An aspartate sits in a short loop between helical stretches of the target, an EthD family reductase from Actinomycetota. The binder is a nanobody, numbered sequentially along its chain rather than by an antibody scheme. All structures and outcomes here are computed predictions, not laboratory results.

Target: MIKTVTLLARRPDLTSEQFHDHWKNVHAPLVLAMSRVRRYVQCRPLVVPGREAPCDGVAEVWYDSVEDFLATADSPEYERLLDDEKNFMGAKTQDSVFVIVEEDEILAG

Starting binder: QVQLVESGGGVVQPGRSLRLSCAASGSIDSINVMGWYRQAPGKQRELVASIFIKYGVTNYADSVKGRFTISRDNSKNTMYLQMNSLKPEDTAVYYCYAKNHDYFRPGNSDRTKYWGQGTQVTVSS

Co-folded model of the target and the binder:
């Protein structure tokens, strides 16, 4: 089991409300169309007084393997997902955060 | 600018094998993915197999798993598709493709795809 973690930046011309509405109601169904996705979580940063959040959202997507992620990434469903990003996300740069991880569960529930 | 040239298509009986080749030339150092799509008459183009060159990871459509093998000859910049146990439903034009996009590197927005001319594969009884 592996997970991709993406830190999202809002498109500058959108409000936070417009960004989160699109992400949840328009973008999320595109993720759910990818048959190899096992779990998908959208994390919204909490408002913390005196602290600016470093991103507008965190997306966590689970796959059975790196091979399953790569197969998904080379699919028409993923192309539709990438095409939708410009409707709500800022442009990605070399400083954008995307990481593929394995989890070590230190405390099981 | 990447040029892709396919060869190896033909007419074969069910159960037989073919090997397709795709020779790549031009600005190939920037290519991160190579693979094969196919298109049967009246149908949309569909992925058959791909290889993520830098990572050596392969991907296959469910309909061809266990029958087809994608491989690459690093010395000749040539990709191959070994197609075994061919079935009539494998009949299609097979297209070699290449992509620049690196899904492991953030900020890589270049999703340019390059296509070969296609080679016909016909499996008939």
């Amino acid at each position: 089991m592996i997970k991709t973690v993406t830190l999202l930046a809002r498109r500058p011309d959108l409000t936070s409300e417009q960004f989160h509405d699109h992400w949840k109601n328009v973008h999320a169904p595109l993720v759910l169309a990818m048959s190899r996705v096992r779990r998908y979580v959208q994390c919204r940063p909490l408002v913390v007084p005196g602290r600016e959040a470093p991103c507008d959202g965190v997306a966590e997507v689970w796959y059975d393997s790196v091979e399953d992620f790569l197969a998904t990434a080379d699919s028409p469903e993923y192309e539709r997902l990438l095409d939708d990003e410009k409707n709500f996300m800022g442009a990605k740069t070399q400083d954008s955060v995307f990481v593929i991880v394995e989890e070590d569960e230190i405390l099981a529930g | 600018q990447v040029q892709l040239v396919e060869s190896g298509g033909g007419v074969v009986q069910p159960g037989r094998s073919l090997r397709l080749s795709c020779a790549a030339s031009g600005s190939i150092d920037s290519i991160n993915v190579m693979g094969w799509y196919r298109q049967a008459p009246g149908k949309q183009r569909e992925l058959v197999a791909s290889i993520f060159i830098k990572y050596g990871v392969t991907n296959y459509a469910d309909s061809v798993k266990g029958r087809f093998t994608i491989s690459r000859d690093n010395s000749k910049n040539t990709m191959y598709l070994q197609m075994n146990s061919l079935k009539p439903e494998d009949t299609a034009v097979y297209y070699c493709y290449a992509k620049n996009h690196d899904y492991f590197r953030p900020g890589n927005s270049d999703r340019t795809k390059y296509w070969g001319q296609g080679t016909q594969v016909t499996v008939s009884s």

Each mutant is made from, and compared with, the best design so far, called the template. The starting binder has no reliable pose on the target.

## Mutant 1

Does Phe104→Ala/Arg111→Lys, in CDR3, push predicted affinity up or down?

Down. Neither design settles into a dependable pose, so contacts cannot explain the drop or assign it to either mutation.

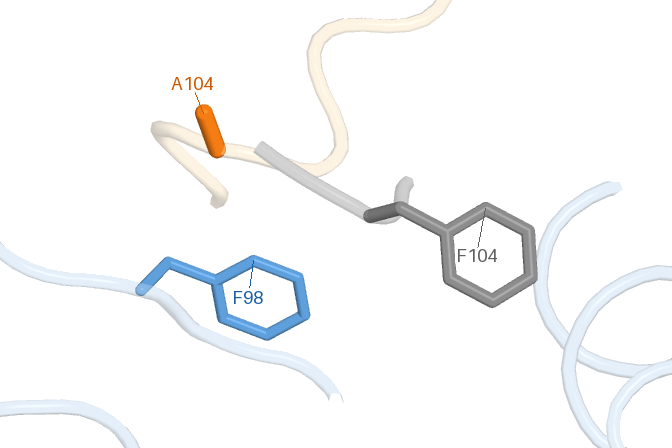
Phe104→Ala near target Phe98, with the old binder laid onto the new pose, the old side chain gray, the new one orange and target residues blue. Dashes in these pictures mark polar contacts in a single prediction; the description keeps to bonds found in a majority of the models.

## Mutant 2

Would you estimate that Asn59→Phe, in CDR2, improves, impairs or maintains modelled binding?

It likely impairs it. A small amide becomes a bulky ring, but the binder's placement is still too uncertain to show why that hurts.

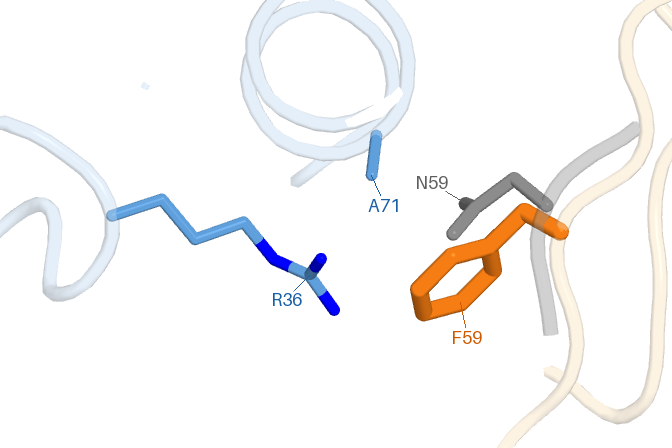
Asn59→Phe near target Arg36 and Ala71.

## Mutant 3

Good or bad for predicted binding: Tyr103→Phe/Asn108→Ile, in CDR3?

Good, and both mutations enter the template. A defined pose appears, with Phe103 against target Leu70, Ala73 and the loop aspartate, Asp74, and Ile108 against target Lys92. Shedding polar groups may make CDR3 easier to bury, though neither mutation can be credited alone.

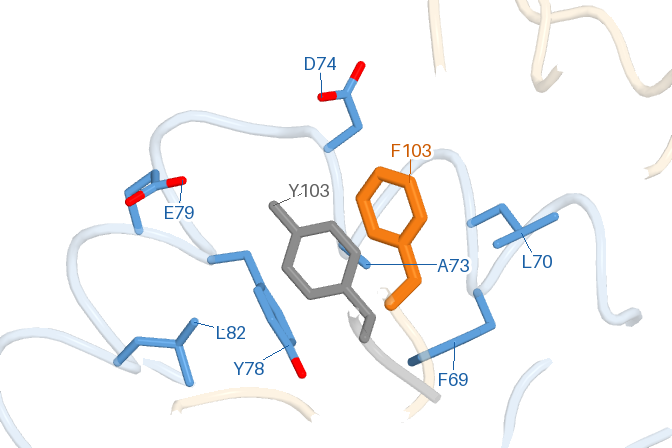
Tyr103→Phe among target residues including Leu70, Ala73 and Asp74.

## Mutant 4

The binder's Phe103 rests on target Leu70, Ala73 and Asp74. Does Phe103→Leu reduce the predicted hold on the target?

Yes, the hold is reduced, and the pose becomes uncertain again. Leucine is also hydrophobic, so the size or flat face of the ring probably matters here.

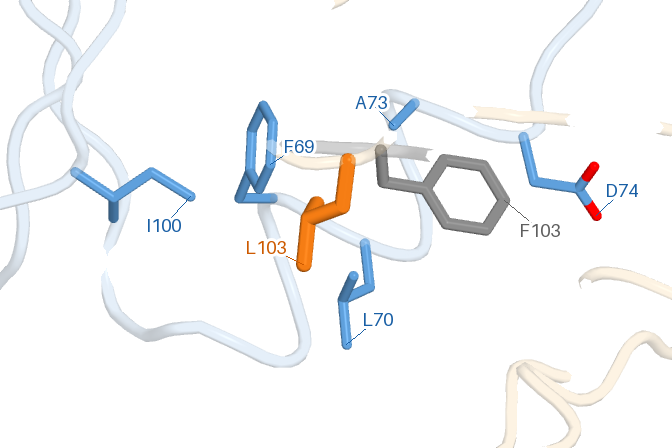
Phe103→Leu with target Phe69, Leu70, Ala73, Asp74 and Ile100.

## Mutant 5

In CDR2, Phe52 touches target Leu70, Ala71 and Asp74. Does Phe52→Ile move computed affinity up or down?

Up, and Ile52 is kept. It still meets target Leu70 and Asp74. Binder Leu47 and Val57 now reach target Pro76 and Ala71, respectively, and binder Ser50 hydrogen-bonds to target Asp74. Hydrogen bonds from binder Asn59 to target Arg36 and from binder Tyr97 to target Asp74 disappear. The smaller side chain may let its neighbours settle closer.

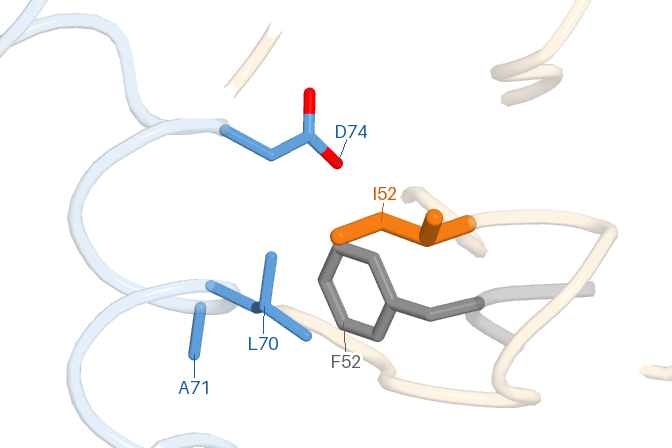
Phe52→Ile beside target Leu70, Ala71 and Asp74.

## Mutant 6

Phe104 of CDR3 lies against Ile100 on a target strand. Is Phe104→Leu expected to improve, impair or maintain binding?

It likely impairs it. Leu104 only grazes target Phe98 and Ile100, suggesting that it takes a larger side chain to reach this hydrophobic patch.

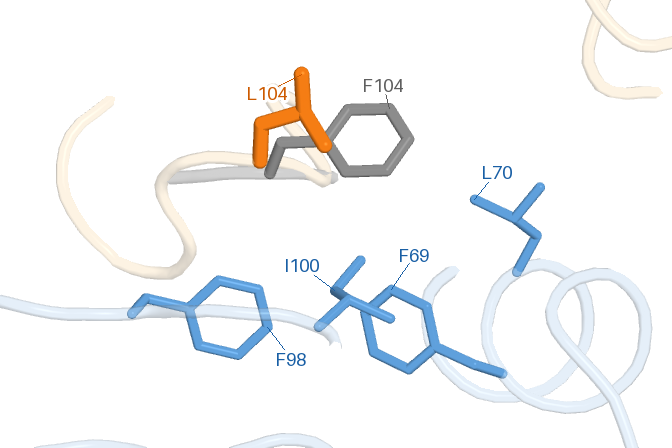
Phe104→Leu with target Phe69, Leu70, Phe98 and Ile100.

## Mutant 7

His101 of CDR3 just brushes target Ala73, Tyr78 and Leu82. Is His101→Phe good or bad for modelled binding?

Good, so the template takes Phe101. The ring packs against target Leu82, whose hydrocarbon side chain plausibly suits phenylalanine better than polar histidine. Binder Arg111 gains a hydrogen bond to the backbone of target Glu79, while the backbone of binder Pro106 loses its bond to target Lys92.

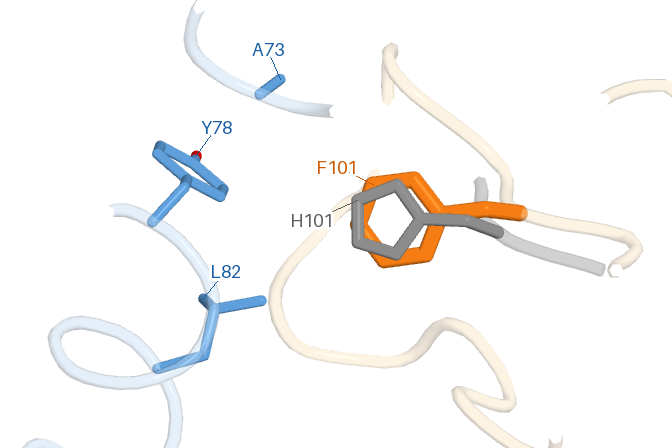
His101→Phe near target Ala73, Tyr78 and Leu82.

## Mutant 8

Tyr55 of CDR2 contacts target Leu70, and Phe104 of CDR3 contacts target Ile100. Does Tyr55→Trp/Phe104→Trp loosen the predicted hold?

No, it becomes firmer, and both tryptophans carry forward. Trp55 spans target Val66 as well as Leu70, while Trp104 stays on target Ile100. Larger rings probably cover more hydrophobic surface, but their separate contributions are unknown.

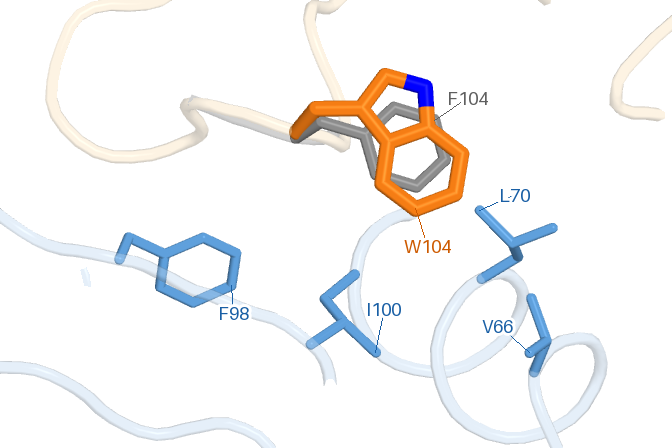
Phe104→Trp with target Val66, Leu70, Phe98 and Ile100.

## Mutant 9

In CDR2, Thr58 skims target Arg36 and Ala71, and Asn59 hydrogen-bonds to the target backbone at Ala71 and Asp74. Which way does Thr58→Tyr/Asn59→Glu push predicted affinity?

Far down. Tyr58 finds no lasting contact. Glu59 forms a salt bridge with target Arg36 and touches Ala71, but the backbone bonds are gone. Binder Ile52 also parts from target Asp74, and binder Val57 from target Ala71. The salt bridge seems a poor trade for that close fit, though either mutation could be responsible.

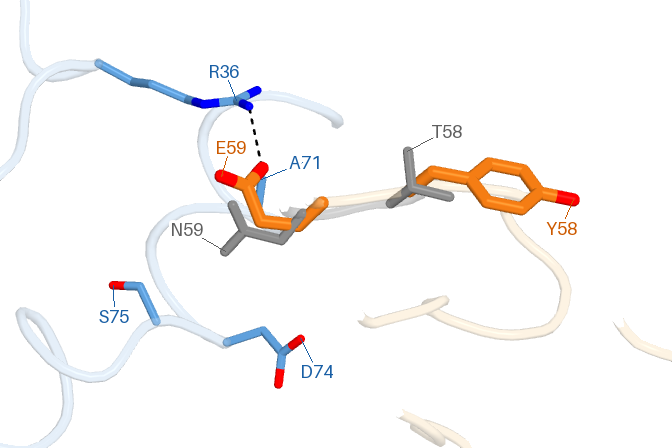
Thr58→Tyr/Asn59→Glu near target Arg36, Ala71, Asp74 and Ser75.

## Mutant 10

The template's Phe103 still covers target Leu70, Ala73 and Asp74. Would Phe103→Ile improve, impair or maintain computed binding?

It likely impairs it greatly. Ile103 meets target Phe69 and Leu70 instead. Binder Leu47, Ile52 and Val57 lose their respective contacts with target Pro76, Asp74 and Ala71, although the backbone of binder Pro106 bonds to target Lys92 again. Together with the leucine result, this suggests that the phenyl ring helps seat the surrounding interface.

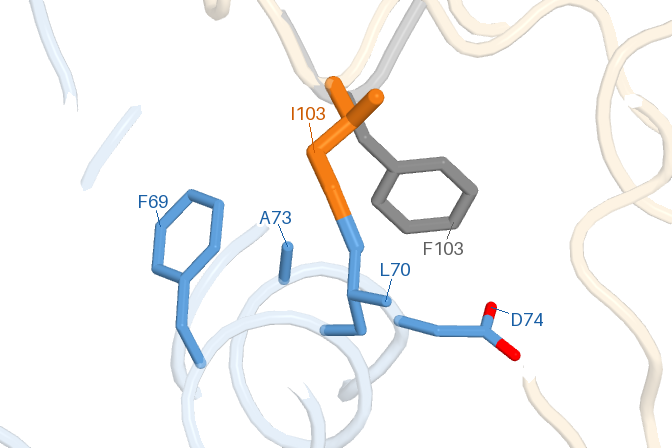
Phe103→Ile beside target Phe69, Leu70, Ala73 and Asp74.

## Mutant 11

Arg111 of CDR3 lies along target Leu82, forms a salt bridge with Asp83 and hydrogen-bonds to the backbone of Glu79. Good or bad for predicted binding: Arg111→Lys?

Bad. Lys111 preserves the packing and the salt bridge but not the backbone bond. Arginine's forked guanidinium group can donate hydrogen bonds over a wider span, which charge alone apparently cannot replace.

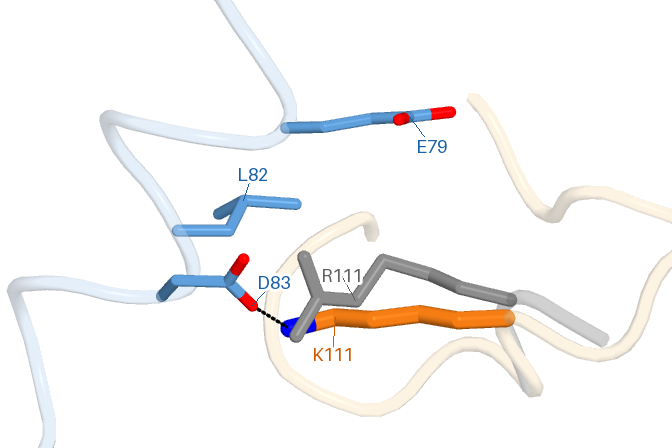
Arg111→Lys with target Glu79, Leu82 and Asp83.

## Mutant 12

Binder Thr58 lightly touches target Arg36 and Ala71, and Gly107 of CDR3 grazes target Leu82, Glu85 and Lys92. Does Thr58→Ser/Gly107→Glu weaken the modelled hold?

Yes, severely. Ser58 has no stable partner, while Glu107 presses against target Lys92 and Phe98. Binder Arg105 gains a hydrogen bond to the backbone of target Ser96, but binder Val57 leaves target Leu70. Glutamate may distort a turn that needs glycine, or repel target Glu85, though its effect is not isolated.

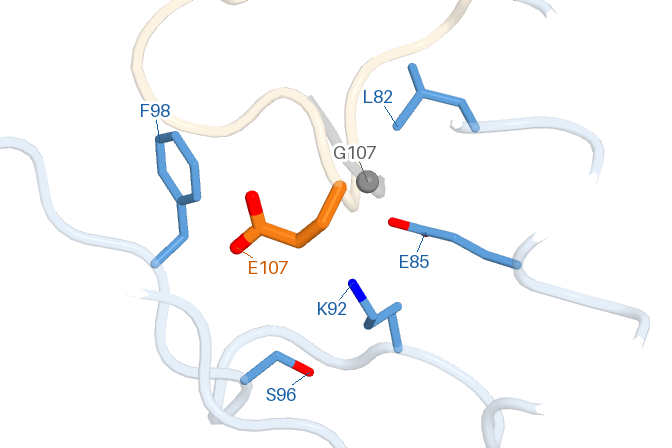
Gly107→Glu among target Leu82, Glu85, Lys92, Ser96 and Phe98.

## Mutant 13

Val57 of CDR2 nestles against Glu67, Leu70 and Ala71 on a target helix. Does Val57→Lys send expected affinity up or down?

Sharply down, and no reliable pose remains. Lysine could in principle pair with target Glu67, but this spot probably needs a compact, nonpolar side chain.

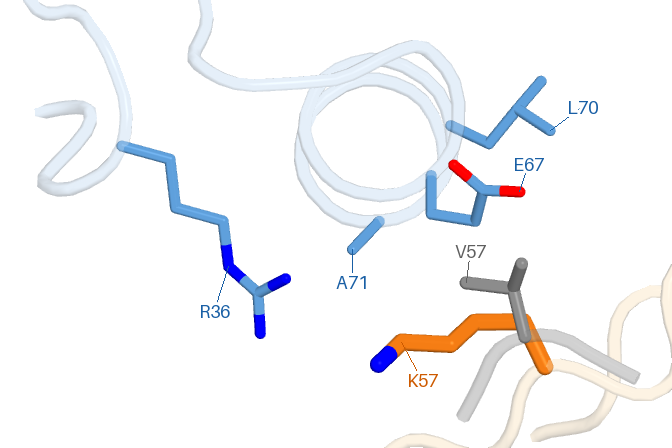
Val57→Lys near target Arg36, Glu67, Leu70 and Ala71.

## Mutant 14

Lys113 of CDR3 makes a salt bridge with target Glu79. Do you expect Lys113→Tyr to improve, impair or maintain predicted binding?

It likely impairs it. Tyr113 lies against target Glu79 and hydrogen-bonds to it. Binder Phe101 gains target Ala73 and Tyr78, and the backbone of binder Pro106 bonds to target Lys92. However, binder Trp55 leaves target Val66, and binder Arg111 loses its bond to the target backbone. The gains apparently cannot offset these losses and the missing charge pair.

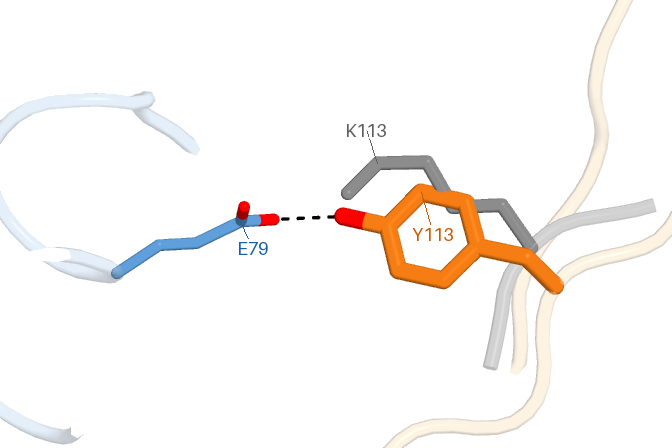
Lys113→Tyr beside target Glu79.

## Mutant 15

In CDR3, Pro106 rests on target Tyr78 and Phe98, while Gly107 brushes target Leu82, Glu85 and Lys92. Is Pro106→Glu/Gly107→Glu good or bad for computed binding?

Very bad. Both glutamates merely skim target Lys92. Binder Ile108 comes away from target Lys92 and Thr93, and binder Leu47 from target Pro76. Binder Arg105 gains a salt bridge with target Glu85, and binder Phe101 reaches target Ala73 and Tyr78. Replacing both proline and glycine probably reshapes the loop, at the cost of its packing on the target's aromatic rings.

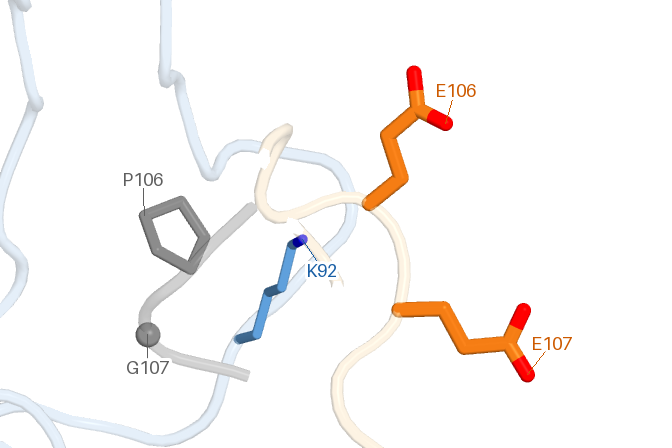
Pro106→Glu/Gly107→Glu near target Lys92, with the old binder laid onto the new pose.

## Mutant 16

Binder Val57 fits against target Glu67, Leu70 and Ala71, and binder Pro106 against target Tyr78 and Phe98. Does Val57→Tyr/Pro106→Trp reduce the predicted hold?

Yes, by a wide margin, and the binder can no longer be placed with confidence. Either site may lack room for a large ring, but there are no dependable contacts to say which.

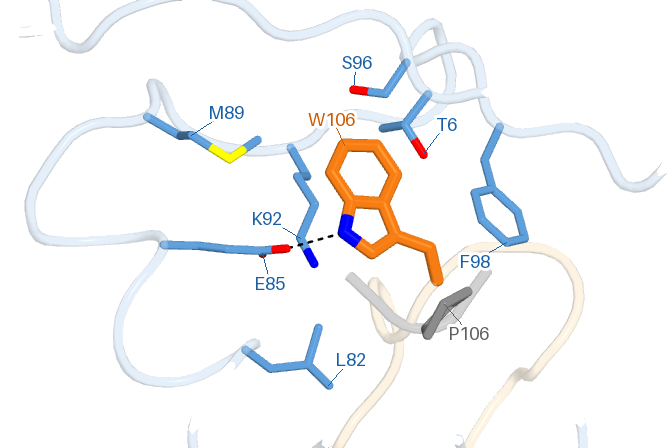
Pro106→Trp among target residues including Leu82, Glu85, Lys92 and Phe98.

## Mutant 17

The template's Asn59 hydrogen-bonds to the backbone of target Ala71 and Asp74. Does Asn59→Lys push modelled affinity up or down?

Steeply down. Lys59 still bonds to the target backbone at Asp74 but only packs against Ala71. Binder Phe101 gains target Tyr78, while binder Leu47 and Ile52 lose target Pro76 and Asp74, respectively. Designs with phenylalanine or glutamate here also fare worse, suggesting that a short, neutral amide best matches this stretch of backbone.

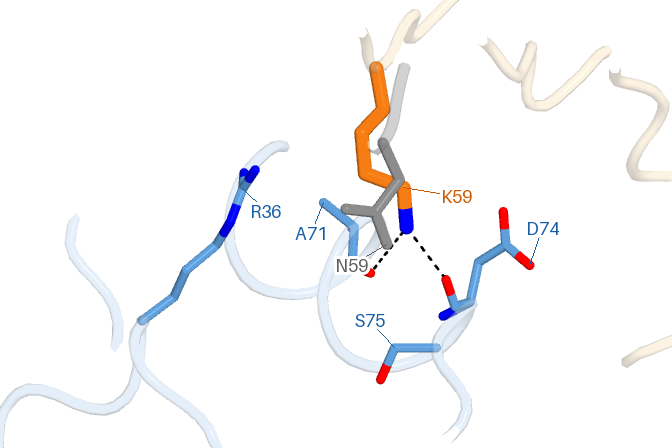
Asn59→Lys with target Arg36, Ala71, Asp74 and Ser75.

## Mutant 18

Ser50 of CDR2 hydrogen-bonds to target Asp74. Is Ser50→Lys predicted to improve, impair or maintain binding?

It likely impairs it badly. Lys50 forms a salt bridge with target Asp74 and bonds to its backbone, and binder Phe101 gains target Ala73 and Tyr78. Yet binder Leu47, Ile52 and Val57 separate from target Pro76, Asp74 and Ala71, respectively. The long side chain seems to prop open a region that serine allows to close.

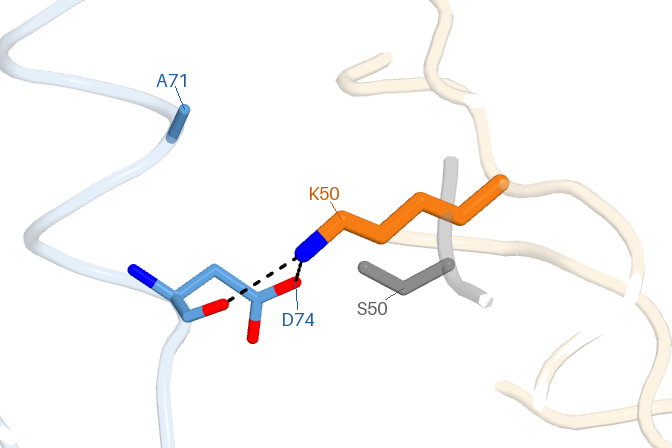
Ser50→Lys beside target Ala71 and Asp74.

## What the target wants

The best design is mutant 8, which carries Phe52→Ile/Tyr55→Trp/His101→Phe/Tyr103→Phe/Phe104→Trp/Asn108→Ile. Its predicted binding is far better than that of the starting binder, and its interface is modelled with confidence.

Final binder: QVQLVESGGGVVQPGRSLRLSCAASGSIDSINVMGWYRQAPGKQRELVASIIIKWGVTNYADSVKGRFTISRDNSKNTMYLQMNSLKPEDTAVYYCYAKNFDFWRPGISDRTKYWGQGTQVTVSS

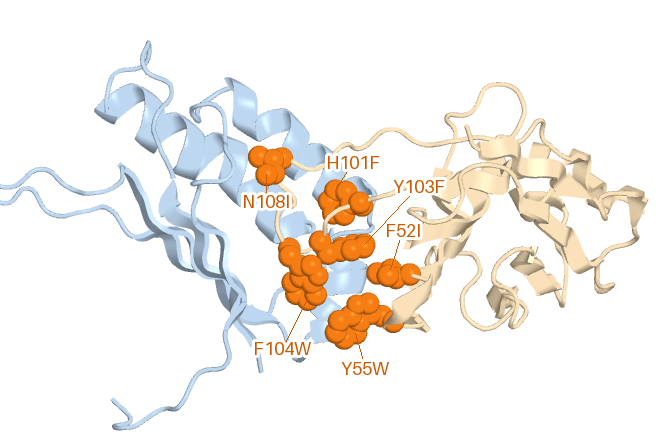
The whole final complex, with the target pale blue, the binder pale orange and side chains that differ from the start as orange spheres.

The predictions favor a close fit around target Asp74. The binder supplies packing from Val33, Ile52 and Phe103, a salt bridge from Lys99, and hydrogen bonds from the short, neutral Ser50 and Asn59. Nearby, its compact Val57 sits on the helix bearing target Leu70, and its framework Leu47 rests on target Pro76.

On the hydrophobic surfaces, they favor aromatic binder residues: Phe103 over target Leu70 and Ala73, Phe101 on target Leu82 and, tested only together, Trp55 on target Val66 and Leu70 and Trp104 on target Ile100. The favored CDR3 keeps Pro106 against target Tyr78 and Phe98, followed by Gly107, with Ile108 along target Lys92, Thr93 and Gln94. Binder Arg105 hydrogen-bonds to target Gln94, while the positive Arg111 and Lys113 pair with target Asp83 and Glu79.

The predictions disfavor aliphatic replacements for the rings at binder positions 103 and 104, and long charged or bulky side chains at 50, 57 and 59. On the evidence of paired mutations, they also disfavor replacing binder Pro106 or Gly107. On this target, a new salt bridge is not expected to repay the loss of the packing around it.